Biochemist: The target is an HPt domain-containing protein from an unclassified Christiangramia, possibly just one domain of it. Its sequence is: MLKSPNLDYIKQLSGGDKDFERKIITIIKKELPVEIQSYKKNISAREFEKAAENIHKIKHKIGIFQMEEAYKLAIDYEEALREKEDRYKEKFEIYLGQLKSFVESCEI

The starting binder is a nanobody: QVQLQESGGGLVQPGGSLRLSCAASGTRGGLYLMGWYRQAPGKERELVASIFDSGDTAYAESVEGRFTISRDNVKNTLYLQMNSLKPEDTAMYYCRDFSERSWGQGTQVTVSS

The predicted pose of the binder on its target:
Amino acid sequence: MLKSPNLDYIKQLSGGDKDFERKIITIIKKELPVEIQSYKKNISAREFEKAAENIHKIKHKIGIFQMEEAYKLAIDYEEALREKEDRYKEKFEIYLGQLKSFVESCEI
Amino acid sequence: QVQLQESGGGLVQPGGSLRLSCAASGTRGGLYLMGWYRQAPGKERELVASIFDSGDTAYAESVEGRFTISRDNVKNTLYLQMNSLKPEDTAMYYCRDFSERSWGQGTQVTVSS
Repeated sequence: MLKSPNLDYIKQLSGGDKDFERKIITIIKKELPVEIQSYKKNISAREFEKAAENIHKIKHKIGIFQMEEAYKLAIDYEEALREKEDRYKEKFEIYLGQLKSFVESCEI
Repeated sequence: QVQLQESGGGLVQPGGSLRLSCAASGTRGGLYLMGWYRQAPGKERELVASIFDSGDTAYAESVEGRFTISRDNVKNTLYLQMNSLKPEDTAMYYCRDFSERSWGQGTQVTVSS
């Protein structure tokens, strides 16, 4: 069963402080589009080591939004890319779309 | 598994300064979001400051203008510069990595006249 992205962990971190929560979400909203663009550029150019670095950064956001299956896949994908293989690309990019949509929908 | 070790606590007079450090080890890459929490005797642990790997920061109102959070991404070390210390800043201070959900053991800060 896939776990949907959610804000439960960010709310726990913030301890009910809405200003901290809002700041964290605001920063992620600014960072994620740039990280996705960089990933797409690197993977299309077959710059696999750089793409692995992109996955490493995106993986942190996946974890913060508690997408457990996507996080496990991101670990495997990052490792595969460092071995110059992209075998998890299609499945990962489905989760990436899910993350992108969720982050865009978050209210500040 | 990330391991965190705080240091730099101590006893200071009101108006004094301290610099806390938190060394992170056991990570295979850079950390993303880190922060300092504090817990005074008989009180709940509260978030004091946070910092992204980009350097973007946020502070609790009670410490803004007096405390500065910073990090060294090469050394994987987090810092908290505490100036103009007050007795109400007395607490155990904890470092946390938010991505791997790790805590340090804490370092005691005591501000007393």

How does it sit?

Structural biologist: Against a largely helical surface. Numbering sequentially along each chain, CDR1 reaches the target's His56, His60, Lys61 and Ile64. CDR2 covers the target's hydrophobic Phe20, Ile24 and Ile27, near its charged Glu31 and Lys57. CDR3 meets the target's Tyr9 and Leu13, with framework residues contributing nearby. All structures and binding effects here are computed, and none is measured. Each design is compared with the template, the best one so far.

Biochemist: What does Phe98Leu do in CDR3?

Structural biologist: It ranks about level with the template and is not kept. Like phenylalanine, leucine rests against the target's Leu13 and hydrogen-bonds through its backbone to the target's Tyr9, so the ring seems dispensable. The binder's Ser99 loses its hydrogen bond to the target's His60 without evident cost.

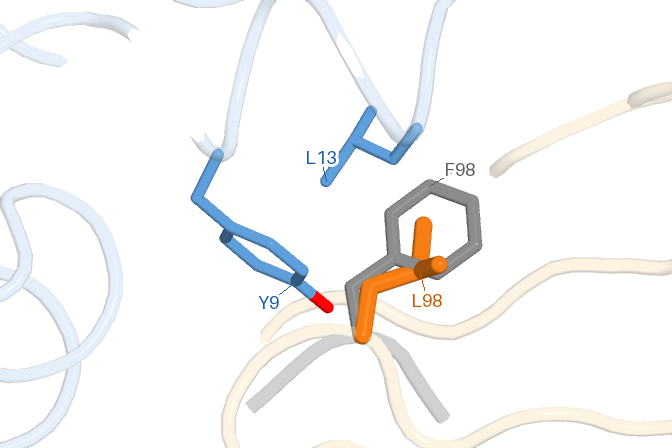
Phe98Leu beside the target's Tyr9 and Leu13, with the old side chain gray, the new one orange and target residues blue. These views use one predicted model apiece and draw its polar contacts as dashes; the text counts only contacts that most of the models share.

Biochemist: And Gly29Gln in CDR1 with Phe52Ile in CDR2?

Structural biologist: Predicted affinity is far lower. Glutamine reaches the target's Glu53 and His56, where glycine only grazed the latter, and isoleucine still meets the target's Ile24 and Ile27. But the nanobody moves: its Tyr32 leaves the target's Lys61, and its Leu47 leaves the target's Phe20. The broad ring at 52 may help seat the binder, though either edit could be responsible.

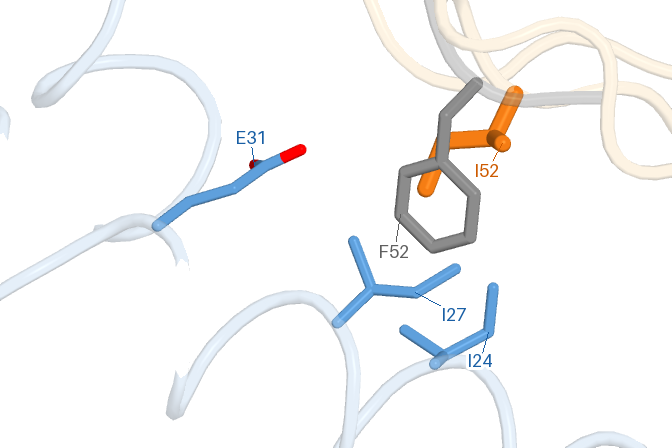
Phe52Ile with the target's Ile24, Ile27 and Glu31.

Biochemist: What about Gly30Ile in CDR1 and Asp53Ser in CDR2?

Structural biologist: That design ranks lower. The glycine backbone hydrogen-bonded to the target's His56 and His60, which isoleucine merely brushes; a branched side chain may restrict the loop. Serine, short and uncharged, gives up aspartate's salt bridge to the target's Lys57. The two losses can't be separated here.

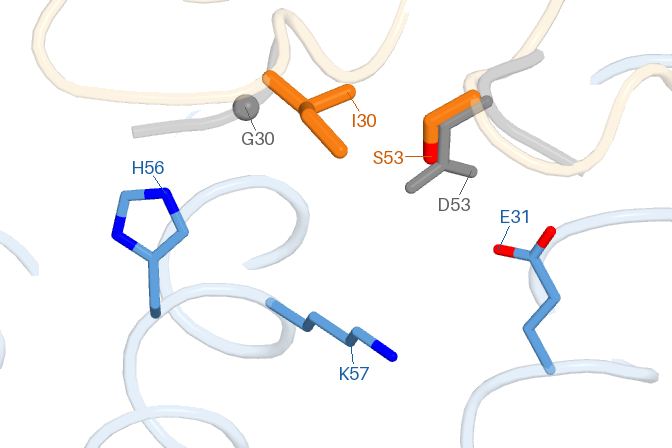
Gly30Ile and Asp53Ser near the target's Glu31, His56 and Lys57.

Biochemist: How do Leu31Arg in CDR1 and Ser99Gly in CDR3 fare?

Structural biologist: They lower predicted affinity. Leucine skimmed the target's His60, and arginine finds no lasting partner. Glycine removes the side chain with which serine touched and hydrogen-bonded to that histidine. The binder's Asp53 also loses its salt bridge, so the cost may be spread across loops.

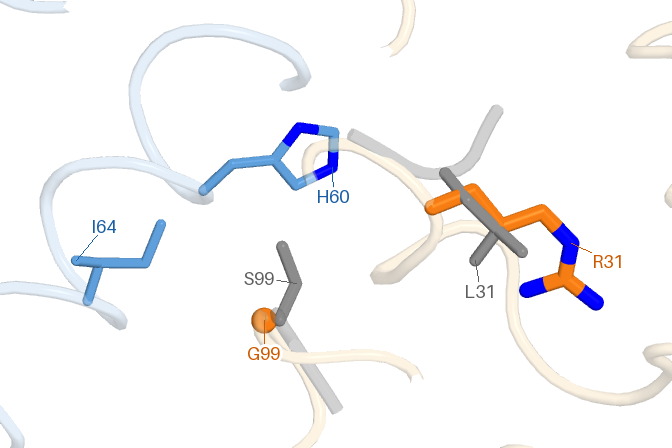
Ser99Gly and Leu31Arg with the target's His60 and Ile64.

Biochemist: Suppose we take Gly29Val in CDR1 and Ala58Phe in CDR2.

Structural biologist: The ranking is essentially unchanged, so the template stays. Valine makes no stable contact. Phenylalanine extends alanine's contact with the target's Phe20 to Asp19 and Lys23, while the binder's Tyr32 loses its hydrogen bond to the target's Lys61. There seems to be room for a ring at 58, but no net benefit in this pair.

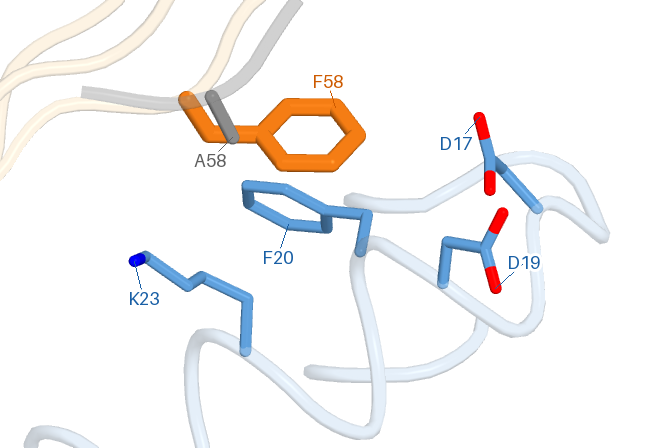
Ala58Phe among the target's Asp17, Asp19, Phe20 and Lys23.

Biochemist: What happens with Phe52Val in CDR2 and Arg101Ile in CDR3?

Structural biologist: The design ranks much lower. Valine keeps the target's Ile27 but no longer reaches Ile24. Isoleucine loses arginine's contact with the target's Tyr9 and its hydrogen bond to the backbone of the target's Gly63. Both designs with a smaller, branched residue at 52 fall steeply, suggesting that the ring matters, although each carries a second edit.

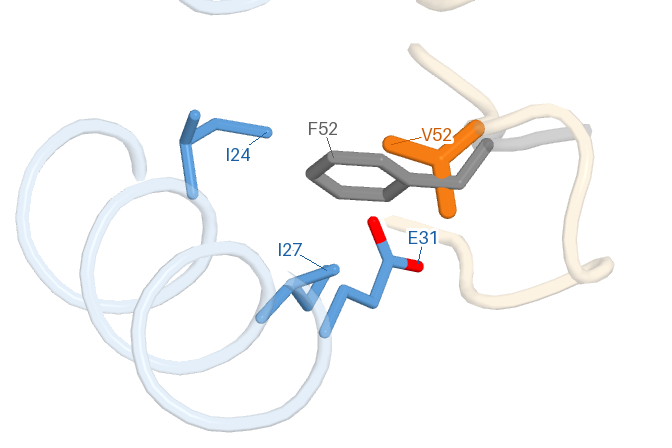
Phe52Val facing the target's Ile24, Ile27 and Glu31.

Biochemist: And Arg101Ile paired with Asp56Thr in CDR2?

Structural biologist: Predicted affinity comes out lower. Threonine stays against the target's Ile27 and removes a negative charge near the target's Glu31, which ought to help. However, isoleucine only grazes the target's Tyr9, arginine's hydrogen bond is gone, and the binder's Asp53 loses its salt bridge. New contacts from the binder's Arg96 and Glu100 to that tyrosine apparently don't compensate.

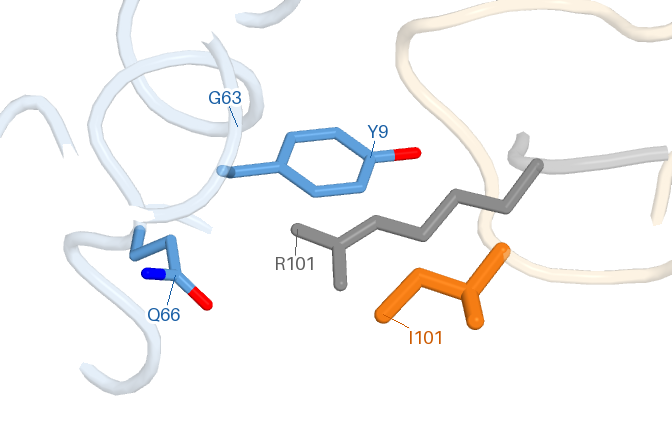
Arg101Ile with the target's Tyr9, Gly63 and Gln66.

Biochemist: What does Thr57Arg do in CDR2?

Structural biologist: It leaves predicted affinity about where it was and is set aside. Threonine and arginine both lie at the fringe of the target's Lys23, and the added length and charge find no partner.

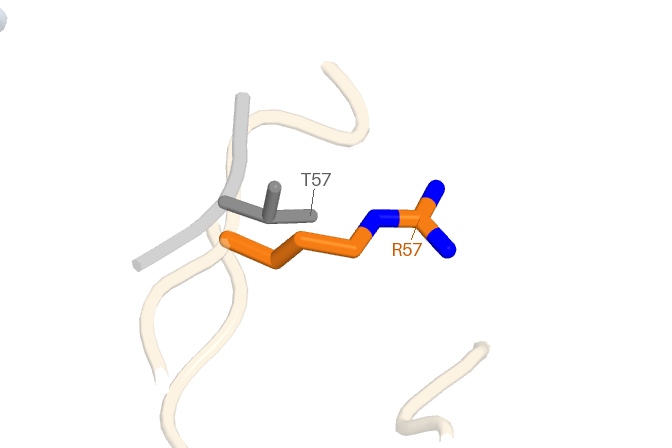
Thr57Arg, with no target residue near enough to draw.

Biochemist: How about Phe98Tyr in CDR3?

Structural biologist: It ties with the template, which stays. Tyrosine preserves the backbone hydrogen bond to the target's Tyr9 and the contact with Leu13, and also reaches the target's Phe20. The binder's Ser50 and Arg96 gain contacts too, yet the extra touching brings no predicted advantage.

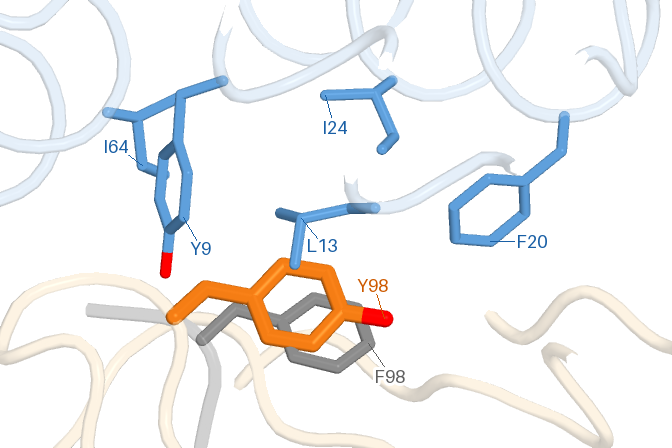
Phe98Tyr amid the target's Tyr9, Leu13, Phe20, Ile24 and Ile64.

Biochemist: What comes of Asp56Asn with Thr57Ala, both in CDR2?

Structural biologist: This design ranks higher and becomes the template. Aspartate held a negative charge beside the target's Glu31. Asparagine has a similar shape and still lies against the target's Ile27, but its neutral amide donates a hydrogen bond to that glutamate. Alanine makes only a glancing contact.

The binder's Tyr59 backbone and Glu64 now engage the target's Lys23, while its Tyr32 stops hydrogen-bonding to the target's Glu31 and its Leu33 leaves the target's Ile24. Trading repulsion for a hydrogen bond is a plausible explanation, but neither edit is isolated.

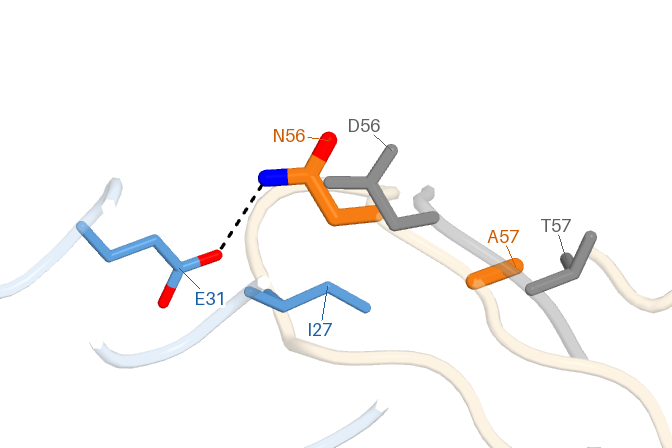
Asp56Asn and Thr57Ala near the target's Ile27 and Glu31.

Biochemist: On that template, what does Arg101Trp do in CDR3?

Structural biologist: Predicted affinity hardly moves, and the edit is dropped. Arginine here just leans on the target's Tyr9; tryptophan does likewise and adds the target's Gln12. The positive charge appears unnecessary.

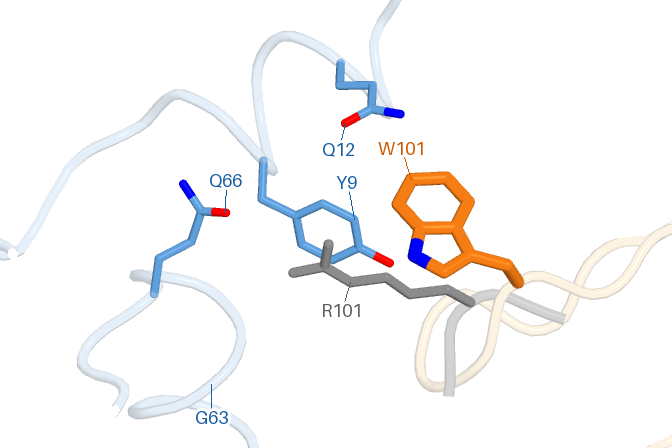
Arg101Trp with the target's Tyr9, Gln12, Gly63 and Gln66.

Biochemist: And Phe98Leu together with Arg101Gly, in the same loop?

Structural biologist: Predicted affinity is higher, and both edits enter the template. Leucine retains phenylalanine's contacts with the target's Tyr9 and Leu13, while glycine has far less contact with that tyrosine than arginine did. The contacts don't explain the gain. Phe98Leu alone was neutral, which hints at the glycine, perhaps through loop flexibility, but that was on a different template.

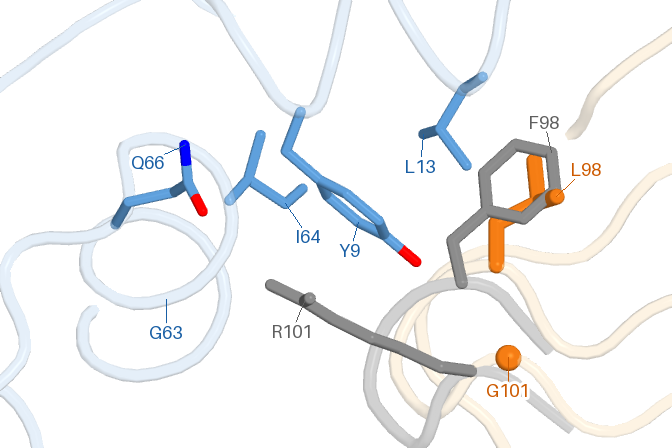
Phe98Leu and Arg101Gly by the target's Tyr9, Leu13, Gly63, Ile64 and Gln66.

Biochemist: What about Asp53Met in CDR2?

Structural biologist: It ranks about the same and is not carried forward. The salt bridge to the target's Lys57 gives way to a faint contact, while the binder's Gly29 gains a backbone hydrogen bond to the target's His56. The bridge looks replaceable, so its loss alone may not explain the earlier drops.

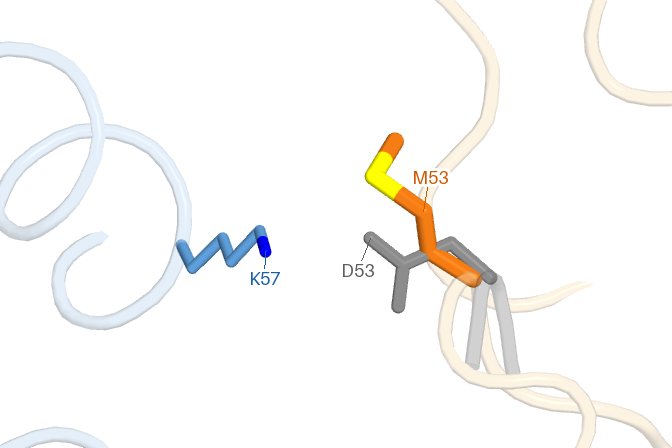
Asp53Met next to the target's Lys57.

Biochemist: How do Leu98Trp and Ser99Val fare in CDR3?

Structural biologist: There is no real change in predicted affinity, and the template stands. Tryptophan keeps leucine's contacts and adds the target's Ile24. Valine, like serine in this template, sits only loosely against the target. Every residue tried at 98 keeps the backbone hydrogen bond and covers the target's Leu13, which may be all that position needs.

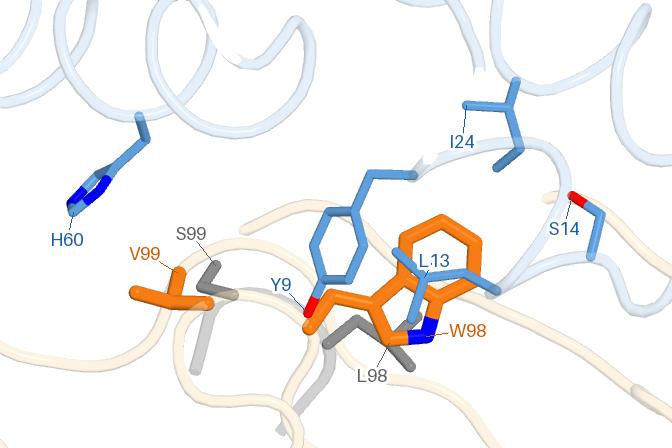
Leu98Trp and Ser99Val with the target's Tyr9, Leu13, Ser14, Ile24 and His60.

Biochemist: What does Leu33Phe do in CDR1?

Structural biologist: It ranks higher, giving a new template. Leucine had only marginal contact with the target's Ile64, whereas phenylalanine sits against both Ile24 and Ile64. The binder's Tyr32 also settles against the target's Lys57. This single edit earns the credit, probably because the larger ring fills hydrophobic space between the isoleucines.

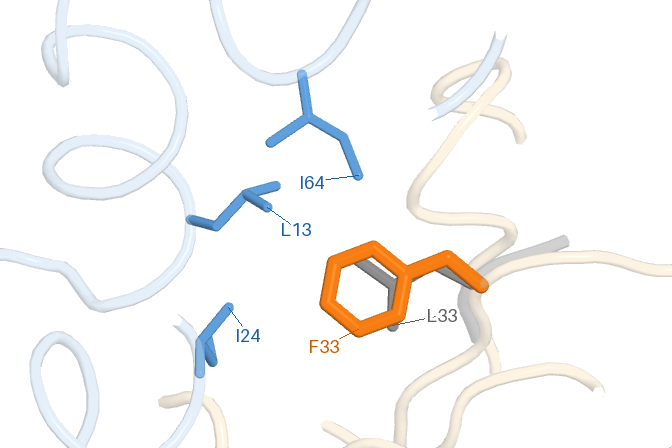
Leu33Phe with the target's Leu13, Ile24 and Ile64.

Biochemist: And Ser54Phe in CDR2 with Ser99His in CDR3?

Structural biologist: Predicted affinity is much lower. Serine at 54 hydrogen-bonded to the target's Glu31; phenylalanine does so through its backbone and lays its ring against the target's Glu31 and Val34. Histidine at 99 meets the target's His60, as serine did. Elsewhere, the binder's Phe33 loses the target's Ile24, and its Asp53 switches from the target's Lys57 to Lys61. Bulk at either edited position may push the loops out of place.

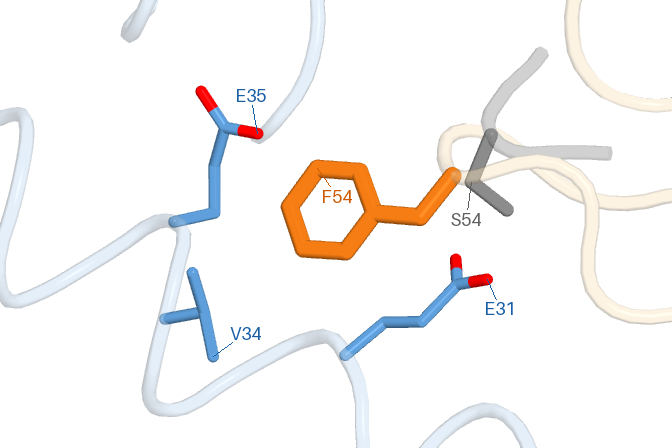
Ser54Phe against the target's Glu31, Val34 and Glu35.

Biochemist: What about Phe33Leu in CDR1 with Tyr59Phe in CDR2?

Structural biologist: The pair ranks lower. Position 59 keeps its backbone hydrogen bond to the target's Lys23, which needs no hydroxyl. Leucine at 33 loses the target's Ile24 and scarcely reaches Ile64, and the binder's Phe52 loses that Ile24 contact too. Since this reverses an edit that helped alone, position 33 is the likelier cause.

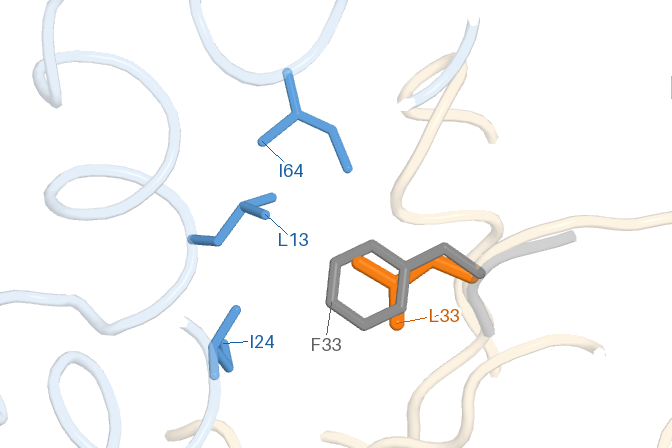
Phe33Leu near the target's Leu13, Ile24 and Ile64.

Biochemist: Which design is best overall?

Structural biologist: The one carrying Leu33Phe, Asp56Asn, Thr57Ala, Phe98Leu and Arg101Gly. It ranks far higher than the start, and its interface is predicted with confidence. Its sequence is: QVQLQESGGGLVQPGGSLRLSCAASGTRGGLYFMGWYRQAPGKERELVASIFDSGNAAYAESVEGRFTISRDNVKNTLYLQMNSLKPEDTAMYYCRDLSEGSWGQGTQVTVSS

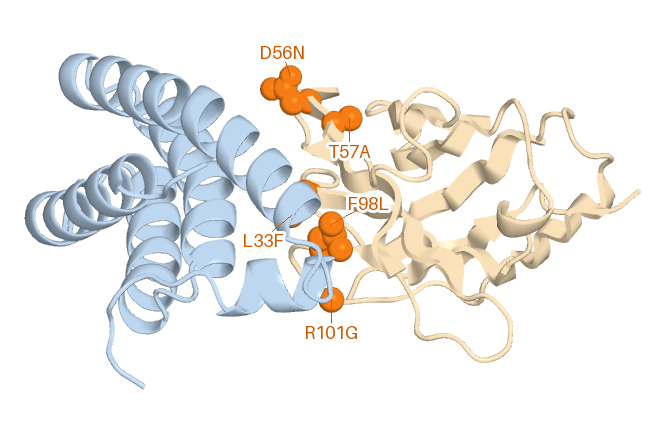
The final complex, with the target pale blue, the binder pale orange and side chains that differ from the start as orange spheres.

Biochemist: So what does this target want from a binder?

Structural biologist: The predictions favor aromatic rings at binder positions 33 and 52, covering the target's Ile24, Ile27, Ile28 and Ile64, with the clearest evidence at 33. Beside the target's Glu31, they favor small, neutral hydrogen-bond donors, such as the binder's Ser54 and Asn56. Binder position 98 accepts leucine or an aromatic over the target's Leu13, its backbone bonding to the target's Tyr9.

In support, the binder's Leu47, Ser50 and Ala58 surround the target's Phe20, its Tyr59 backbone and Glu64 hold the target's Lys23, and its Tyr32 rests on the target's Lys57 and His60. Those supporting roles are largely untested.

The predictions argue against shrinking the binder's rings at 33 and 52. Judging from paired edits, they also discourage a negative charge at 56, isoleucine at 30 or 101, and combining bulky residues at 54 and 99. Extra contacts around the rim often bring no predicted gain.